The target is a DUF2541 domain-containing protein from Bacteroides sp. SM1_62.

Target sequence: MLLSLVFATFILSSAFSPSARWELLGVKKINKSYDRDVISVTATEGTFNALKFKVKYHPVTIYDMKIHYGNGMVEDIKIRYHVQAGGESRIIDLRGRDRVIKKVVFHYETKTFTGRRAEIRLFGLHI

Starting antibody Fv, heavy chain (HC) and light chain (LC), each numbered sequentially: VH: QVQLQQSDAELVKPGASVKISCKASGYDFEYNAFHWVKQKPEQGLEWIGYIGVLLGNIKYNEKFKGKATLTADKSSSTAYMQLNSLTSEDSAVYFCKMWRDDYWGQGTTLTVSS VL: DIVMTQSQKFMSTSLGNRVSVTCKASQNVDNKLAWFQQKPGQSPKTLIYSADIRQSGVPDRFTGSGSGTDFTLTINNVQSEDLAEYFCQQEYSYPHTFGGGTKLEIK

In silico complex, binder last:
């Protein structure tokens, strides 16, 4: 076990297979100061251990997120993230759940725009 | 358990004002928004506007600007709609809807009669 | 304002049948379309949002489809409790306009 952890530590510290870690699942440009939007996870065959958001250009307040899984289950993640431009959400842990993801629905609000619109970028961490 | 309780039916005279309340329970009021909808039996449904509690965003349907005023009170977890200068055309059922999870209030009937 | 048209004011069907309620937008609304059910004397209940996403607690015999300008609410295996009026609403641009409604009757 410890030898596996030490060997895995070398593998983990050199976990340099970038394409097998965080995958961009979708991008949504914010068109209204208050809305709900769907990011469909297209053409992804794998499963995911975790999710996170990145926000670009303007801050966004995300009120909740509903994860629609491949088995038809819907999980309501009640979050209250005010995410600054260029910022990330905390990691949302999916361990112990069906990790095939069909879509993610989120409710958000942002201040009235004066320039480039905010973007929400959804990422999944591969198993 | 989320519930939206609206104020009781109102019978008022033309020219008066009325303030309809929508009390939310079982949910974080601050991290929410409330829509208001007018329903007349022969004319269907009209969207009046919304108020976002946290950021203070308010949007009105142009038809209701000057007629309706939306407010929210965090301390009582209550959204309000005031209707001014009432006429018989304002007689309707008014609904509030909590934006997150689409919960609807039971409706408030307003009758404007001379 | 975006005009939402439900060309069928009334529809009649029998228990167990499949019915489709249609809604047409005067311009593109992407997938920003919701469907509501209103039974006599009650407030509306959200069935579908974002064109095809069922609200929690809605039976799976209700399905939404379409995008852009043409949308359909399909009710499979119609039950007696489905006697109601059905409305669409676009949430693409302000004001969030409703369709005129479709009353479903059972004969």
């Amino acid at each position: 076990m410890l030898l596996s952890l030490v060997f895995a530590t070398f593998i983990l510290s050199s976990a340099f297979s970038p394409s097998a870690r965080w995958e961009l699942l979708g991008v949504k440009k914010i068109n209204k100061s208050y809305d709900r939007d769907v990011i469909s996870v297209t053409a992804t065959e794998g499963t995911f251990n975790a999710l996170k958001f990145k926000v670009k250009y303007h801050p966004v307040t995300i009120y909740d997120m509903k994860i629609h899984y491949g088995n038809g289950m819907v999980e309501d993640i009640k979050i209250r993230y005010h995410v600054q431009a260029g910022g990330e959400s905390r990691i949302i842990d999916l361990r112990g759940r069906d990790r095939v993801i069909k879509k993610v629905v989120f409710h958000y609000e942002t201040k009235t725009f004066t320039g480039r619109r905010a973007e929400i970028r959804l990422f999944g961490l591969h198993i | 358990q989320v519930q939206l309780q609206q104020s009781d039916a109102e019978l008022v005279k033309p020219g008066a004002s009325v303030k309809i309340s929508c009390k939310a329970s079982g949910y974080d009021f601050e991290y929410n928004a409330f829509h208001w909808v007018k329903q007349k039996p022969e004319q269907g449904l009209e969207w009046i506007g919304y108020i976002g509690v946290l950021l203070g965003n308010i949007k009105y349907n142009e038809k209701f600007k000057g007629k309706a005023t939306l407010t929210a009170d965090k301390s009582s977890s209550t959204a309000y709609m005031q209707l001014n200068s009432l006429t018989s055309e304002d007689s309707a059922v008014y609904f509030c809807k909590m934006w997150r999870d689409d919960y609807w209030g039971q409706g408030t009937t307003l009758t404007v009669s001379s | 304002d975006i005009v939402m048209t439900q060309s069928q004011k009334f529809m009649s069907t029998s228990l167990g049948n499949r019915v489709s309620v249609t809604c047409k937008a005067s311009q593109n609304v992407d997938n920003k379309l919701a469907w509501f059910q209103q039974k006599p004397g009650q407030s509306p209940k959200t069935l579908i949002y974002s064109a095809d996403i069922r609200q929690s607690g809605v039976p799976d015999r209700f399905t939404g489809s379409g995008s852009g300008t043409d949308f359909t609410l399909t009710i499979n295996n119609v039950q007696s409790e489905d006697l109601a009026e059905y409305f669409c609403q676009q949430e693409y641009s302000y004001p969030h306009t409703f369709g005129g409604g479709t009353k479903l009757e059972i004969k």

All structures and binding effects here are predictions from computer models, not measurements.

Trial 1 is LC S93N in CDR-L3, where the serine only grazes target K32. Predicted affinity is about the same, so the starting design stays. Asparagine makes equally little contact, suggesting this position contributes little. Elsewhere, HC H35 lets go of target Y34 at no evident cost.

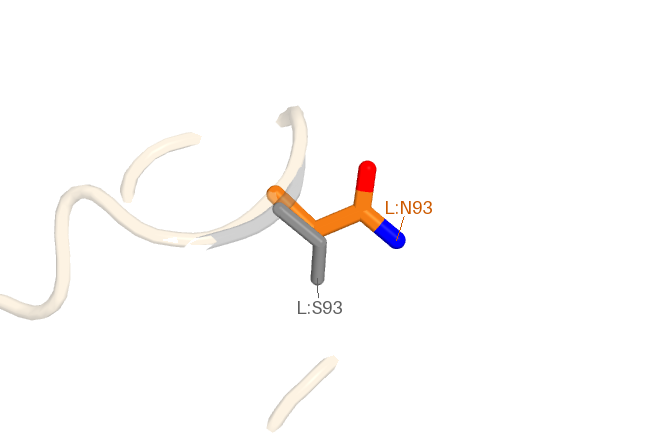
LC S93N, with no target residue close enough to draw; close-ups show the old side chain in gray, the new one in orange and target residues in blue. These views use one predicted model apiece and draw its polar contacts as dashes; only those that persist from model to model count as bonds in the text.

Trial 2 combines HC R100D in CDR-H3 with framework mutation LC Y49F. The arginine lies against target Y63 and forms a salt bridge with D64, while the tyrosine rests on target R36. The pair is predicted to weaken binding greatly, and no reliable pose emerges. An aspartate facing D64 could turn attraction into repulsion, though the missing tyrosine hydroxyl may also matter.

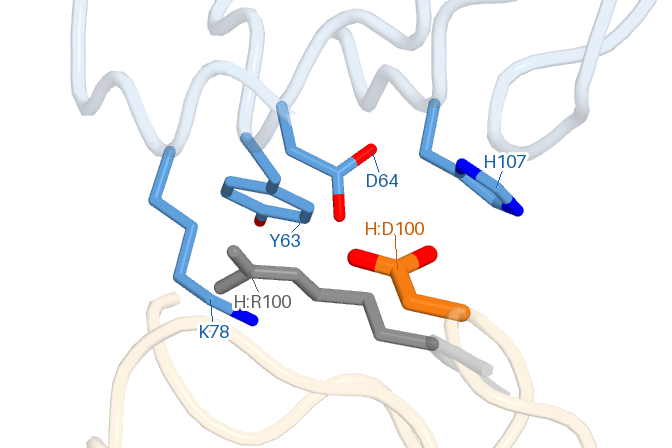
HC R100D laid onto the earlier pose, with target Y63, D64, K78 and H107.

Trial 3 pairs LC Y49V with LC E91T. Y49 covers target R36, while E91 in CDR-L3 pairs with that arginine's charge and hydrogen-bonds through its backbone to target K32. This scores far below the start, with no dependable placement. Removing both an aromatic surface and a countercharge probably leaves R36 poorly accommodated.

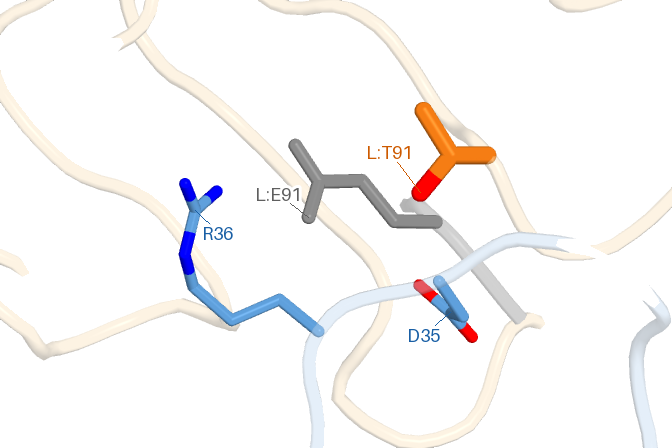
LC E91T, with target D35 and R36.

Trial 4 makes HC Y50R in CDR-H2, replacing a ring that sits against target Y34. The change is computed to be strongly unfavorable. Without a trustworthy pose, I can only infer that a long, positive side chain fits badly beside Y34.

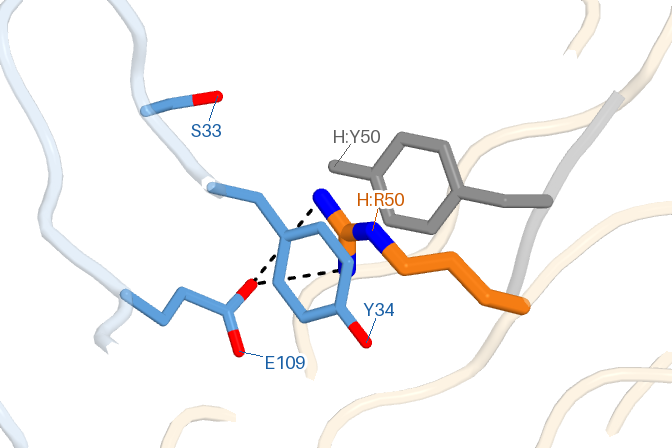
HC Y50R, with target S33, Y34 and E109.

Trial 5 combines HC W99H with LC E91D. The CDR-H3 tryptophan spans target Y34, D35, Y63, H107 and Y108, and the glutamate holds target R36 and K32. Predicted affinity is much lower. The pose shifts, and histidine touches only Y34 and H107. Aspartate keeps the backbone bond to K32 but loses R36 and sits near the like-charged target D35. Either reduced packing or the misplaced acid could be responsible.

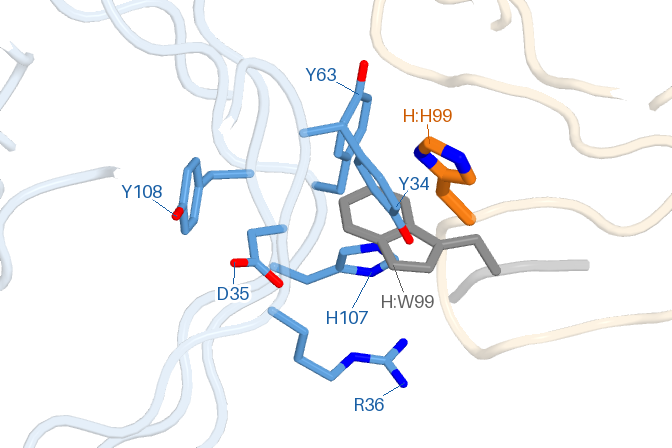
HC W99H, with target Y34, D35, R36, Y63, H107 and Y108.

Trial 6 brings together HC G52A in CDR-H2 and HC D101Y in CDR-H3. The glycine hardly reaches target E109. The aspartate forms salt bridges with target K66 and K78, but also lies near its acidic D64 and D76. The pair is predicted to strengthen binding, and both mutations carry forward in the best design so far. Alanine now rests against target Y34, which also gains a hydrogen bond from the HC Y31 backbone, while the new tyrosine just brushes K78. Better enclosure of Y34, relief of repulsion, or both could explain the gain.

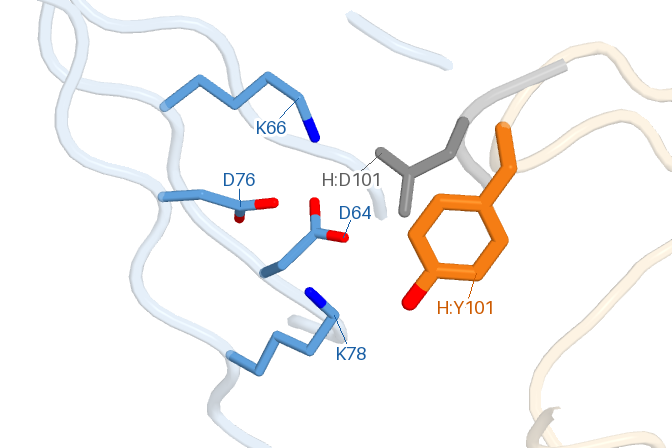
HC D101Y, with target D64, K66, D76 and K78.

Trial 7 is HC R100P. The arginine currently contacts target Y63 and H107 and pairs with D64. Proline is predicted to be tolerated, with no real gain, and is not kept. It lies against target R36 and H107 and makes a backbone hydrogen bond to R36. The D64 salt bridge therefore looks replaceable, so its loss alone is unlikely to explain trial 2.

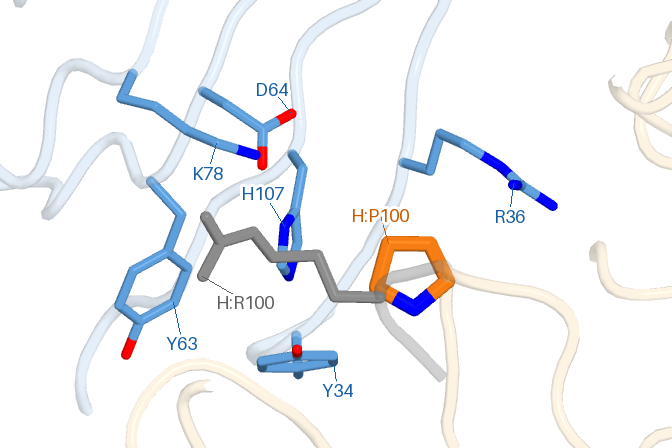
HC R100P, with target Y34, R36, Y63, D64, K78 and H107.

Trial 8 combines HC A52I with LC I53D. The alanine touches target Y34, and the CDR-L2 isoleucine leans on target K103. The variant scores far below the best design so far and cannot be placed with confidence. Isoleucine may crowd Y34, or aspartate may sacrifice useful nonpolar contact, even with a lysine nearby.

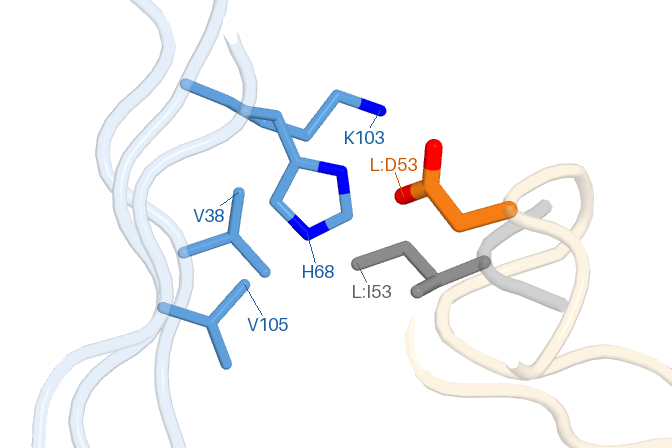
LC I53D laid onto the earlier pose, with target V38, H68, K103 and V105.

Trial 9 pairs HC A33G in CDR-H1 with LC K32Y in CDR-L1. The alanine contacts target Y34. The lysine bridges target D35 and D37 and hydrogen-bonds to the backbone of R36. Together the mutations are predicted to be very damaging, leaving no credible pose. Losing either the methyl beside Y34 or the charge between the aspartates could account for it.

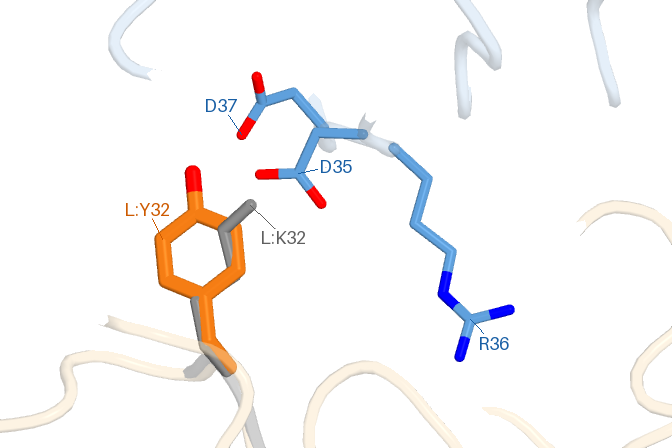
LC K32Y laid onto the earlier pose, with target D35, R36 and D37.

Trial 10 changes that same bridging lysine on its own, with LC K32E. Predicted affinity is lower. Glutamate loses the salt bridges and hydrogen bond and puts negative charge beside target D35 and D37. Consistent with trial 9, this spot appears to want a positive side chain.

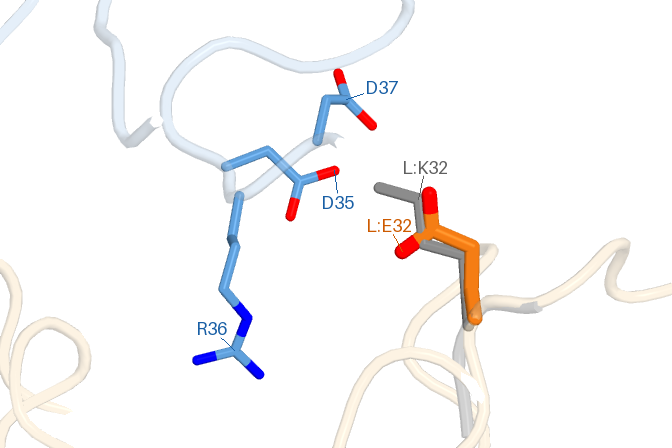
LC K32E, with target D35, R36 and D37.

Trial 11 combines HC Y50D with HC Y101E. Y50 lies against target Y34, whereas Y101 only skims target K78. The pair scores about level with the best design so far and is set aside. Aspartate keeps contact with Y34 and adds a hydrogen bond, while glutamate finds no steady partner. At least in this combination, position 50 does not seem to need a ring.

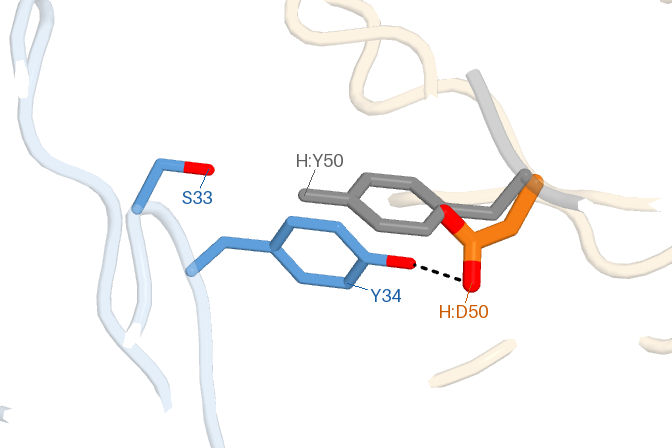
HC Y50D, with target S33 and Y34.

Trial 12 is HC Y31F in CDR-H1. The tyrosine contacts target Y63 and R80, and its backbone hydrogen-bonds to target Y34. The mutation is computed to be neutral and is not adopted. Phenylalanine preserves all these contacts, so the hydroxyl appears dispensable.

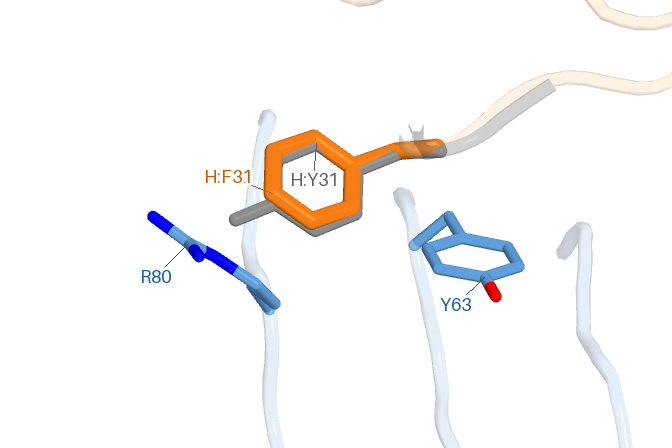
HC Y31F, with target Y63 and R80.

Trial 13 makes LC I53P, replacing the isoleucine against target K103. This is predicted to weaken binding. Proline touches target H68 instead, and added contact between LC Y49 and target V105 does not make up the difference. Isoleucine's nonpolar reach toward K103 probably matters, which would also fit trial 8, though proline may strain the loop too.

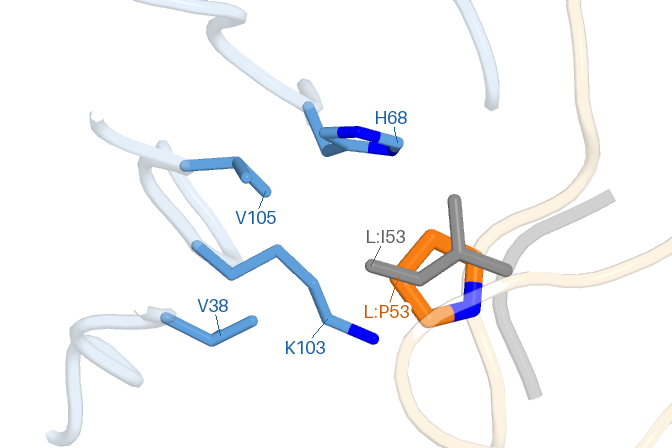
LC I53P, with target V38, H68, K103 and V105.

Trial 14 is HC Y31V, removing the ring that meets target Y63 and R80. Predicted affinity hardly moves, so tyrosine stays. Valine retains the Y63 contact and the backbone bond to target Y34. It loses R80, but neighboring HC E30 forms a salt bridge there, perhaps compensating.

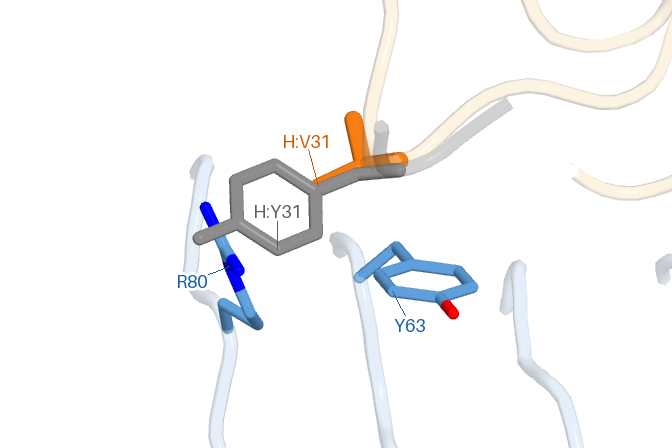
HC Y31V, with target Y63 and R80.

Trial 15 is HC W99F. In the best design so far, the tryptophan contacts target Y34 and R36. The mutation is predicted to be advantageous and is kept. Phenylalanine holds those contacts and also reaches target D35 and H107. A compact, nonpolar ring may settle here better than bulky tryptophan or the more polar histidine of trial 5.

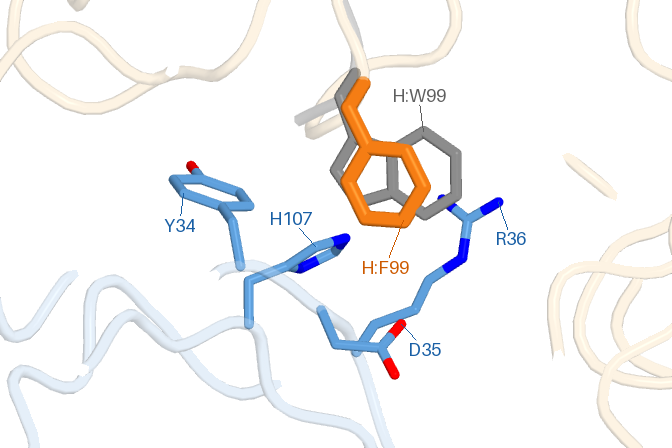
HC W99F, with target Y34, D35, R36 and H107.

The best design overall carries HC G52A, W99F and D101Y with an unchanged LC. Its modelled interface is confident, and its predicted affinity is far higher than the start's.

Final sequence: VH: QVQLQQSDAELVKPGASVKISCKASGYDFEYNAFHWVKQKPEQGLEWIGYIAVLLGNIKYNEKFKGKATLTADKSSSTAYMQLNSLTSEDSAVYFCKMFRYDYWGQGTTLTVSS VL: DIVMTQSQKFMSTSLGNRVSVTCKASQNVDNKLAWFQQKPGQSPKTLIYSADIRQSGVPDRFTGSGSGTDFTLTINNVQSEDLAEYFCQQEYSYPHTFGGGTKLEIK

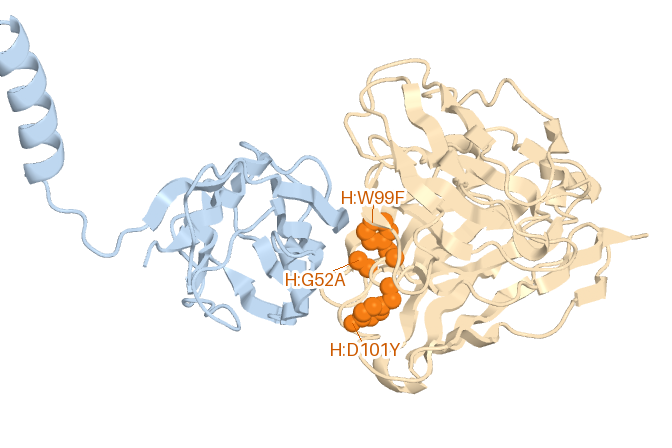
The final complex, with the target in pale blue, the binder in pale orange and side chains that differ from the start as orange spheres.

The predictions favor a binder that closely surrounds target Y34 through D37. Around Y34, that means phenylalanine at HC 99, tyrosine or possibly aspartate at HC 50, and probably small alanines at HC 33 and 52. Target D35 and D37 want the positive LC K32, while target R36 is met by the acids LC E91 and HC D102 and the ring of LC Y49. Farther out, isoleucine at LC 53 suits target K103. LC 93 and HC 31 accept some variation, and HC 100 takes arginine or proline.

The single mutations argue against arginine at HC 50, an acid at LC 32 and proline at LC 53. On the less certain evidence of pairs, the predictions also discourage an acid at HC 100, bulk at HC 52, histidine at HC 99 and shortening LC E91.